Q: The target is a cyclic-phosphate processing receiver domain-containing protein from Lactobacillaceae.

Target sequence: MKLFLDDLRNVPEGWELVNTVPELEEVFLKHKDQVTHISLDNSLGWNTPQGKTFVDDFIEHQWDVENIWLHSSDFMAVDYMKEQLDIARRGGVISENIKVQIKNYPEDYK

Starting nanobody sequence: QVQLQESGGGLVQPGGSLRLSCAASGTDIELRPMGWYRQAPGKERELVASISSKDITGYAESVEGRFTISRDNVKNTLYLQMNSLKPEDTAMYYCRDFSGGSWGQGTQVTVSS

Folding the sequences together gives this model.
């Protein structure tokens, strides 16, 4: 199962759309043995948690997934999310085997 | 159940050093992943240093080479040695036990000329 966090309607083929961080967390935790990929946008609307909040929760709860992709054009938020995940992976708080990648193009999702 | 008490914060000049301590009770910290977070005024709390159950460490780029996370299993205490302090290091510093999900109450570090 591949989860795509975005407030837009154009989800890549083979990915499941989640529109908010609370929805992503609910679906992820319910299906955690089946989820292989999570792709994060940061900006999800002005009245809801940003994608970086999922990264904060992921680290604080020591969650695990094979792949975390970052598809936001908000470069400051992407740098934050990548650095927080890198600190936690290098320090062994979450698995160092988690693949963290920046994926900004439609061709990355096939 | 698990209690964490930070200490060692204070006012220091730029370029100075402080050593933060996090005394734990209710569990042994040996073999537990631990971390130091900081929260500057008006900002969200962020992880700045982490240590694994096997004492493997990770650091934010802004503190790497200046900060050292370590533990003393006999004293059941986590440390953050902070050298070459800068004004941007001003924040409330929190200790975290990831296995138990506990936070300390924080200790203030203020770097001011």
């Amino acid at each position: 199962m591949k989860l795509f966090l975005d407030d837009l309607r154009n989800v890549p083929e083979g990915w499941e759309l989640v529109n908010t961080v609370p929805e992503l967390e609910e679906v992820f935790l319910k299906h955690k043995d089946q989820v292989t990929h999570i792709s994060l946008d940061n900006s999800l609307g002005w009245n809801t948690p940003q994608g970086k909040t999922f990264v904060d929760d992921f680290i604080e709860h020591q969650w695990d997934v094979e792949n975390i992709w970052l598809h936001s054009s908000d470069f400051m938020a992407v740098d934050y999310m990548k650095e927080q995940l890198d600190i936690a992976r290098r320090g062994g708080v979450i698995s160092e085997n988690i693949k963290v990648q920046i994926k900004n193009y439609p061709e990355d999702y096939k | 159940q698990v209690q964490l008490q930070e200490s060692g914060g204070g006012l220091v000049q730029p370029g100075g050093s402080l050593r933060l301590s996090c005394a734990a009770s209710g569990t042994d910290i040996e073999l537990r992943p631990m971390g130091w977070y900081r929260q500057a005024p008006g900002k969200e709390r962020e992880l700045v240093a982490s240590i694994s159950s096997k004492d493997i460490t990770g650091y934010a780029e802004s503190v790497e080479g200046r900060f050292t996370i370590s533990r003393d299993n006999v004293k059941n205490t986590l440390y953050l040695q902070m050298n070459s302090l800068k004004p941007e290091d001003t924040a409330m510093y929190y200790c975290r036990d990831f296995s138990g999900g506990s936070w300390g109450q924080g200790t203030q570090v203020t770097v001011s000329s």

A: Every structure and binding effect discussed here is computed, not measured.

Q: What happens with proline in place of Ser50 and alanine in place of Ser52, in the binder's CDR2?

A: Ser50 hydrogen-bonds to the backbone of target Ile87, while Ser52 forms a backbone-to-backbone hydrogen bond with target Gly91 and rests against Gly92. The mutant is predicted to bind worse, so the starting design stays. Pro50 touches the target's Ile87, Gly91 and Val93, and Ala52 still meets Gly92, but both hydrogen bonds disappear, which may outweigh the added packing.

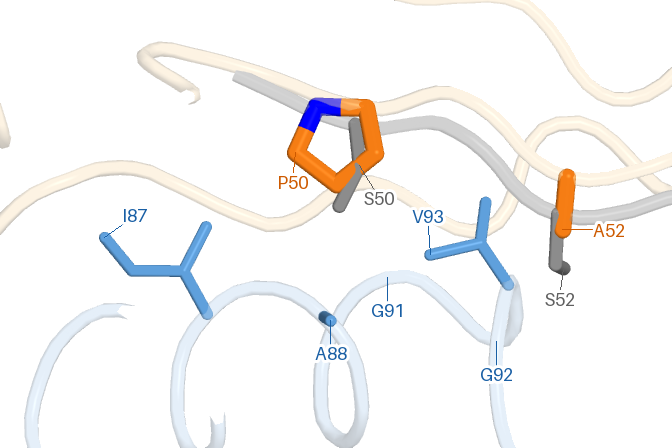
Proline in place of Ser50 and alanine in place of Ser52 near target Ile87 and Gly91, with old side chains gray, new ones orange and target residues blue. Here and below, any dashes link polar atoms that lie close in one sampled model; the text follows the consensus of the predictions, so the two can differ.

Q: What about lysine in place of Ser50?

A: This removes the hydroxyl that bonds to target Ile87. The predicted loss is large, and the model cannot place the binder reliably. A long, charged side chain probably has too little room so close to the target's backbone.

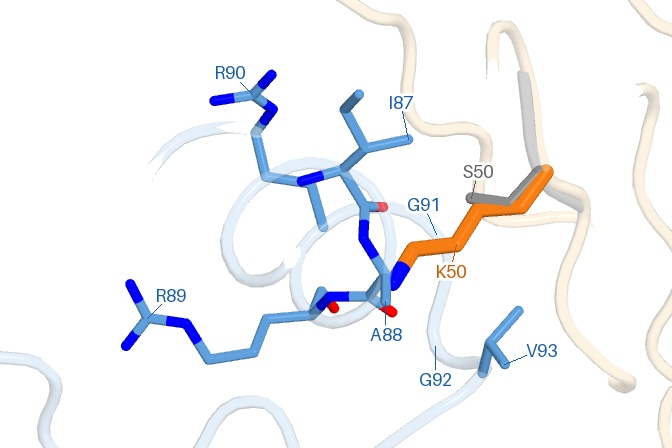
Lysine in place of Ser50, overlaid on the earlier pose beside target Ile87 through Val93.

Q: And serine in place of Thr57, with isoleucine in place of Ser99?

A: Thr57 in CDR2 grazes the target's Arg90 and Gly91, and Ser99 in CDR3 grazes its Gln62. Predicted binding is about the same, and neither mutation is kept. Ser57 only brushes target Arg90, as Ile99 does Gln62, which may be why little changes.

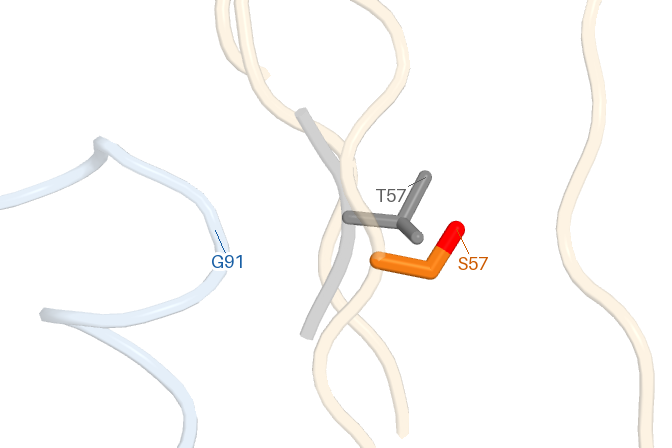
Serine in place of Thr57, near target Gly91.

Q: How does threonine in place of Ser99 fare?

A: The serine has just that faint contact with target Gln62. This mutant is more likely to bind, by the model, and becomes the best design so far. Thr99 also hardly reaches Gln62. Elsewhere, binder Ser52 shifts its packing from target Gly92 to Gly91, and binder Ala60 leaves target Ile87. These contacts do not clearly explain the gain.

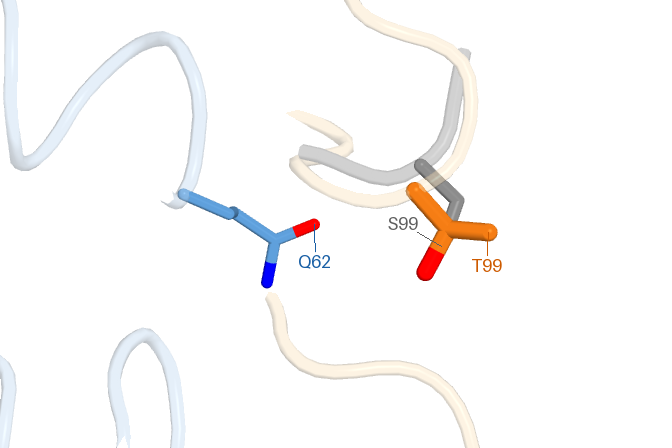
Threonine in place of Ser99, near target Gln62.

Q: From there, what do arginine in place of Ser52 and leucine in place of Phe98 do?

A: Ser52 bonds to and lies against target Gly91, and Phe98 in CDR3 nestles among the target's Ile59, Glu60, Gln62 and Val93. The pair is predicted to destabilize the complex greatly, leaving no dependable arrangement. Arginine may crowd its site and leucine may underfill the ring's space, but their effects cannot be separated here.

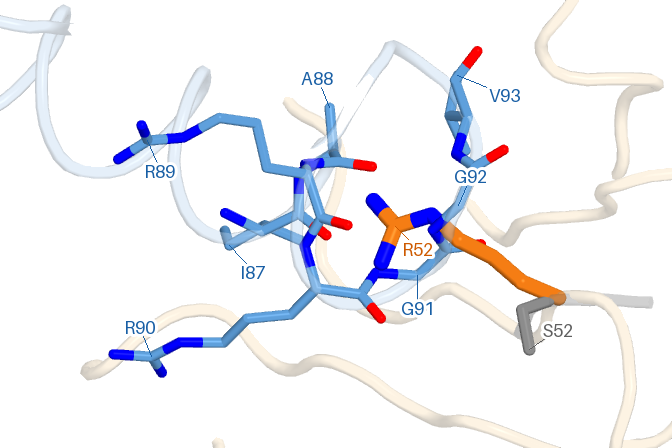
Arginine in place of Ser52, superimposed on the earlier pose near target Gly91 and Gly92.

Q: What comes of threonine in place of Arg96, in the binder's CDR3?

A: Arg96 leans on target Glu60 and hydrogen-bonds to its backbone. The result is a predicted loss. Thr96 has no lasting contact with the target, probably because it is too short. A new salt bridge from binder Arg45 to target Glu60 apparently does not compensate.

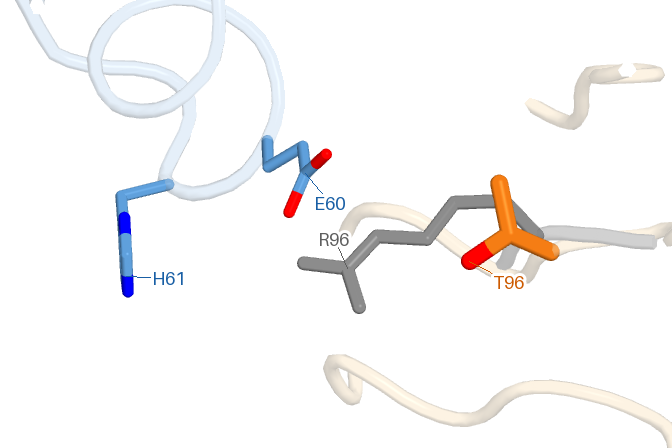
Threonine in place of Arg96, near target Glu60 and His61.

Q: Suppose there is glutamine in place of both Ser50 and Ser52?

A: These serines hold the target's backbone at Ile87 and Gly91. By the model, the mutant is far less likely to bind, and its position is uncertain. Two longer side chains may keep CDR2 from approaching closely enough.

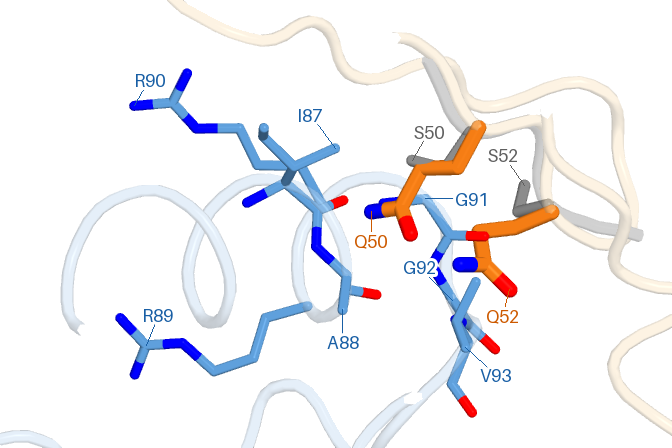
Glutamine in place of Ser50 and Ser52, overlaid on the earlier pose beside target Ile87 through Val93.

Q: What about valine in place of Gly58 and valine in place of Thr99?

A: Gly58 in CDR2 skims the target's Ile87, Arg90 and Gly91, and Thr99 skims its Gln62. A large predicted loss follows, with no trustworthy placement of the binder. Branched valine may fit poorly where glycine sits, though losing the hydroxyl at 99 could also matter.

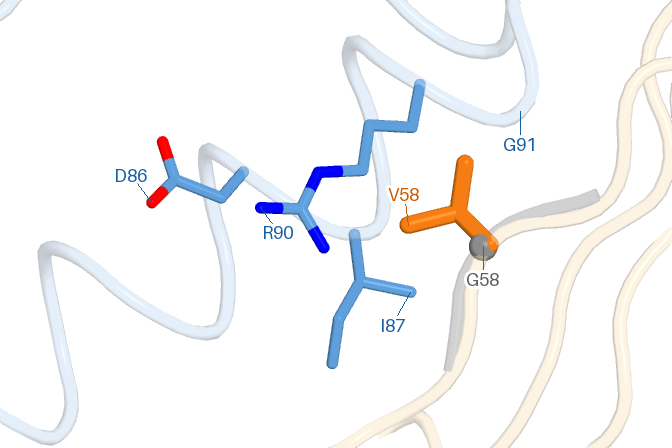
Valine in place of Gly58, set on the earlier pose near target Ile87, Arg90 and Gly91.

Q: And histidine in place of Thr99?

A: Thr99 lies at the edge of contact with target Gln62. This mutant is predicted to bind worse. His99 is just as peripheral, and although binder Glu44 gains a salt bridge to target Lys52, the binder's Pro33 and Ser52 lose their packing against target Val93 and Gly91, respectively. The ring may shift how the binder sits, but the cause is unclear.

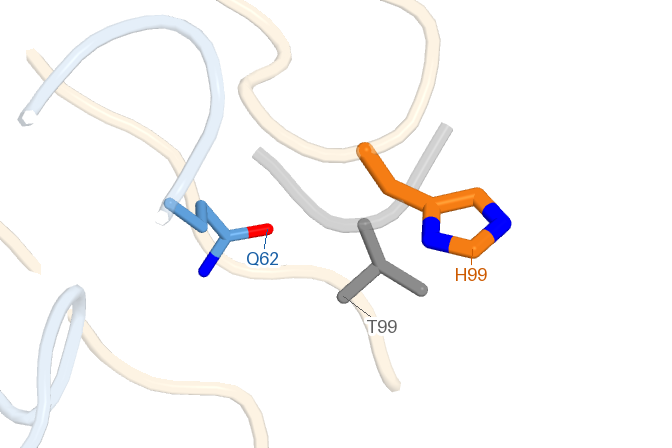
Histidine in place of Thr99, near target Gln62.

Q: What does proline in place of Ser50 do alongside glycine in place of Phe98?

A: Ser50 bonds to target Ile87, and Phe98 covers the patch around target Ile59 and Val93. Together the mutations are predicted to destabilize the complex severely, so the best design so far still carries only the Thr99 mutation. No reliable structure emerges. Removing both a hydroxyl and an aromatic ring plausibly weakens two separate footholds.

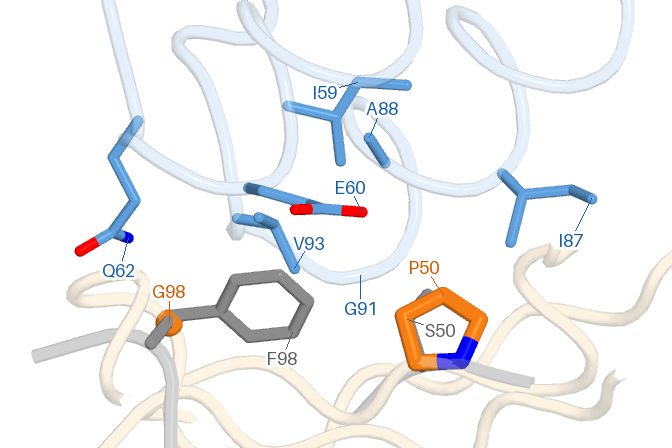
Glycine in place of Phe98 and proline in place of Ser50, overlaid on the earlier pose near target Ile59, Ile87 and Val93.

Q: How about alanine in place of Pro33 and alanine in place of Gly58?

A: Pro33 in CDR1 rests on target Val93, while Gly58 scarcely meets the target's Ile87, Arg90 and Gly91. This is a predicted gain, and both mutations carry forward. Ala58 fits against target Ile87 and Arg90, whereas Ala33 only brushes Gln62. Binder Glu44 gains a salt bridge to target Lys52 and binder Arg45 a backbone hydrogen bond to target Tyr80, though binder Ser50 loses its bond. The methyl group at 58 may fill a small gap, but neither alanine can be credited alone.

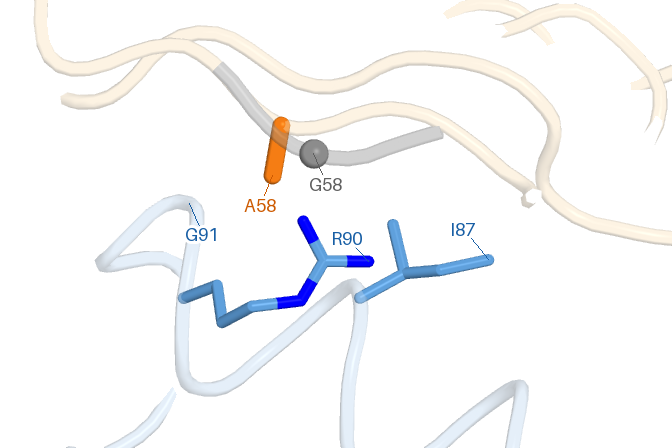
Alanine in place of Gly58, near target Ile87, Arg90 and Gly91.

Q: What follows from threonine in place of Ser50 and tyrosine in place of Thr99?

A: Ser50 now only grazes the target's Ile87, Gly91 and Val93, and Thr99 its Gln62. The mutant is less likely to bind, by the model. Thr50 gains packing against target Val93, and Tyr99 stays at the fringe of Gln62, so the contacts leave the loss unexplained.

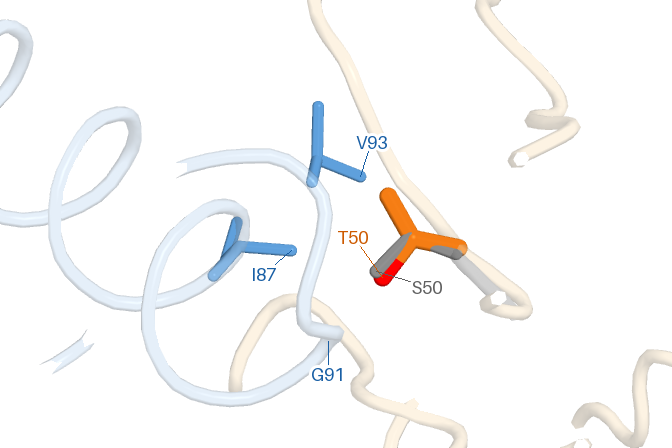
Threonine in place of Ser50, near target Ile87, Gly91 and Val93.

Q: What about asparagine in place of Ser52?

A: Here Ser52 has its backbone bond to target Gly91 and lies against Gly92. Predicted binding is essentially unchanged, and serine stays. Asn52 keeps the Gly92 contact without the hydrogen bond, suggesting that this bond is not indispensable.

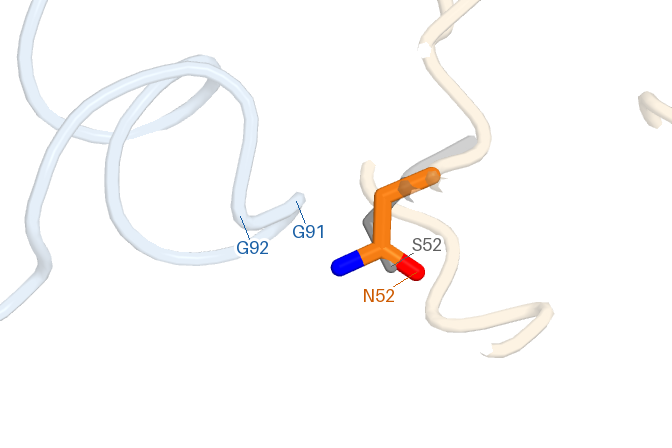
Asparagine in place of Ser52, near target Gly91 and Gly92.

Q: And glycine in place of Ser52?

A: The serine has the same contacts with target Gly91 and Gly92. Glycine is predicted to stabilize the complex and joins the best design so far. It keeps the backbone bond and gives up the Gly92 packing, while binder Ser50 regains its bond to target Ile87 and binder Ala33 reaches target Val93. Without a side chain here, CDR2 may settle more comfortably against the target.

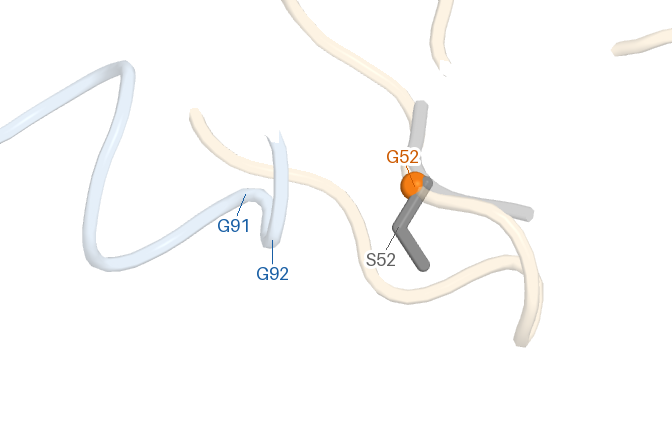
Glycine in place of Ser52, near target Gly91 and Gly92.

Q: What is the effect of glutamine in place of Phe98?

A: The ring contacts the target's Ile59, Glu60, Gln62 and Val93. This mutant is predicted to bind far worse, and the model finds no convincing fit. As a lone mutation, it points directly to Phe98, whose broad nonpolar surface a flexible amide probably cannot replace.

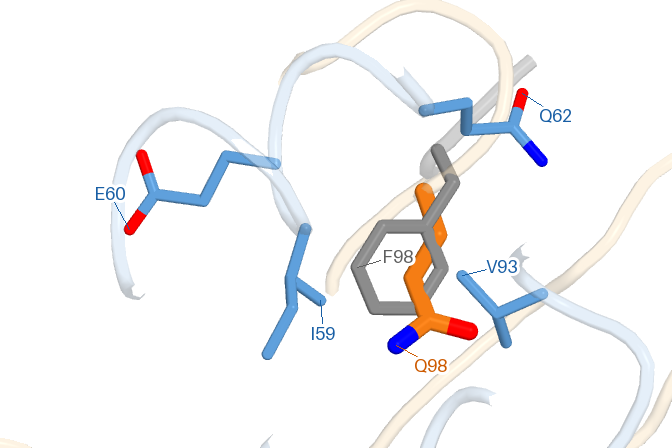
Glutamine in place of Phe98, superimposed on the earlier pose among target Ile59, Glu60, Gln62 and Val93.

Q: What happens with tyrosine in place of Ile56 and glutamate in place of Ala58?

A: Ile56 in CDR2 lightly touches target Arg90 and Gly91, and Ala58 sits against target Ile87 and Arg90. The model makes this mutant much less likely to bind and gives no dependable contacts. Glutamate may be too large and polar beside Ile87, despite the nearby arginine, but the tyrosine could also be responsible.

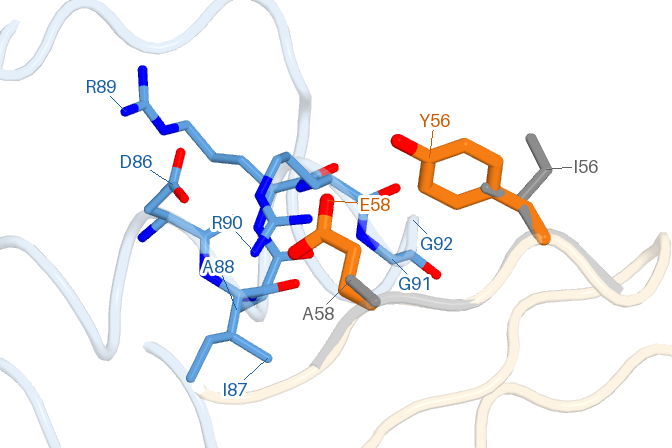
Glutamate in place of Ala58 and tyrosine in place of Ile56, overlaid on the earlier pose near target Ile87, Arg90 and Gly91.

Q: And histidine in place of Arg32, with arginine in place of Ile56?

A: Arg32 in CDR1 has no persistent target contact, and Ile56 only skims target Arg90 and Gly91. The mutant is predicted to bind better, and both mutations are kept. Arg56 lies along target Arg90, hydrogen-bonds to its backbone and forms a salt bridge with target Glu96. His32 makes no steady contact, so the arginine's reach and charge are the likelier cause, though no mutant isolates it.

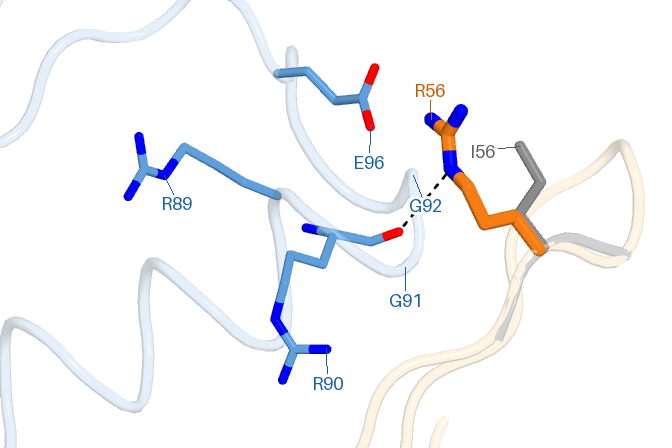
Arginine in place of Ile56, near target Arg90 and Glu96.

Q: What about arginine in place of Gly52?

A: Gly52 makes only its backbone bond to target Gly91. The predicted loss is large. Yet Arg52 keeps that bond, touches target Gly92 and hydrogen-bonds to its backbone, so the contacts do not account for the result. Accommodating the bulk may cost more than those contacts return.

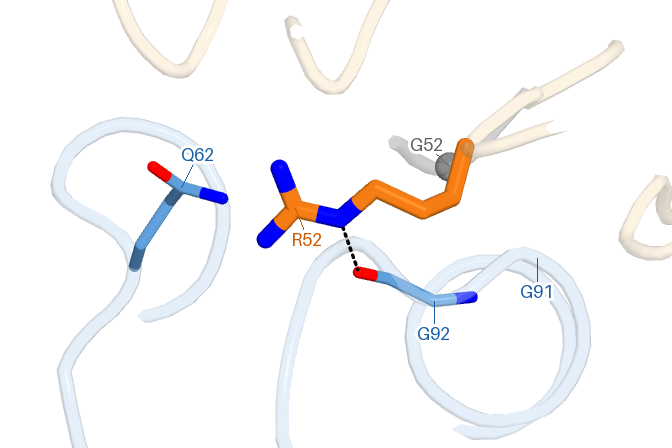
Arginine in place of Gly52, near target Gln62, Gly91 and Gly92.

Q: How does phenylalanine in place of Thr57 fare?

A: Thr57 makes glancing contact with target Arg90 and Gly91. The prediction hardly moves, and threonine stays. Phe57 touches the same residues just as lightly, suggesting that this side chain lies mostly outside the interface.

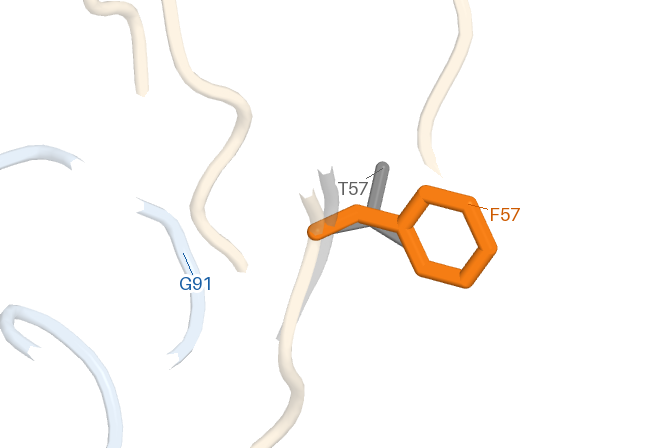
Phenylalanine in place of Thr57, near target Gly91.

Q: Which design is best overall?

A: It has histidine in place of Arg32, alanine in place of Pro33, glycine in place of Ser52, arginine in place of Ile56, alanine in place of Gly58 and threonine in place of Ser99. It is predicted to bind far better than the start, with a confidently modelled interface.

Final sequence: QVQLQESGGGLVQPGGSLRLSCAASGTDIELHAMGWYRQAPGKERELVASIGSKDRTAYAESVEGRFTISRDNVKNTLYLQMNSLKPEDTAMYYCRDFTGGSWGQGTQVTVSS

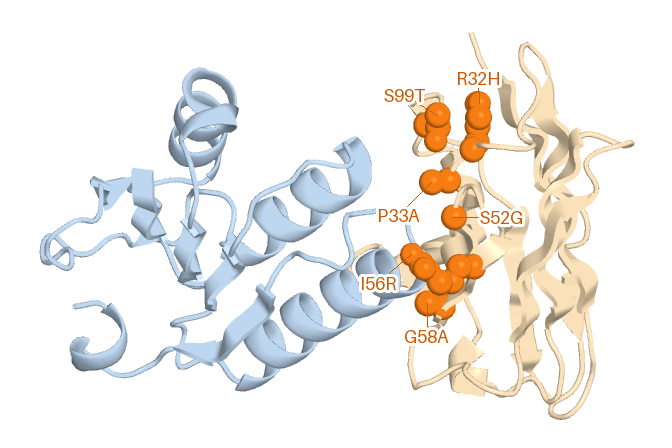
The final complex, with the target pale blue, the binder pale orange and side chains that differ from the start as orange spheres.

Q: What does this target want from a binder?

A: In the binder's CDR3, the predictions favor aromatic Phe98 against the target's Ile59, Glu60, Gln62 and Val93, and long Arg96 reaching the backbone of target Glu60. Threonine is preferred at binder position 99, for unclear reasons.

In CDR2, they favor small residues along the target's Ile87 to Gly92 stretch: serine at 50, glycine at 52 and alanine at 58, the last supported only together with Ala33. Arginine at 56, introduced with His32, appears to suit target Glu96, while binder position 57 seems tolerant. The modelled framework adds Leu47 against target Ile87 and Ala88, Trp103 against target Glu60, and Glu44 paired with target Lys52.

The predictions argue against long side chains at binder positions 50 and 52, removing the ring at 98 and shortening Arg96. Less certainly, they also disfavor going larger than alanine at 58.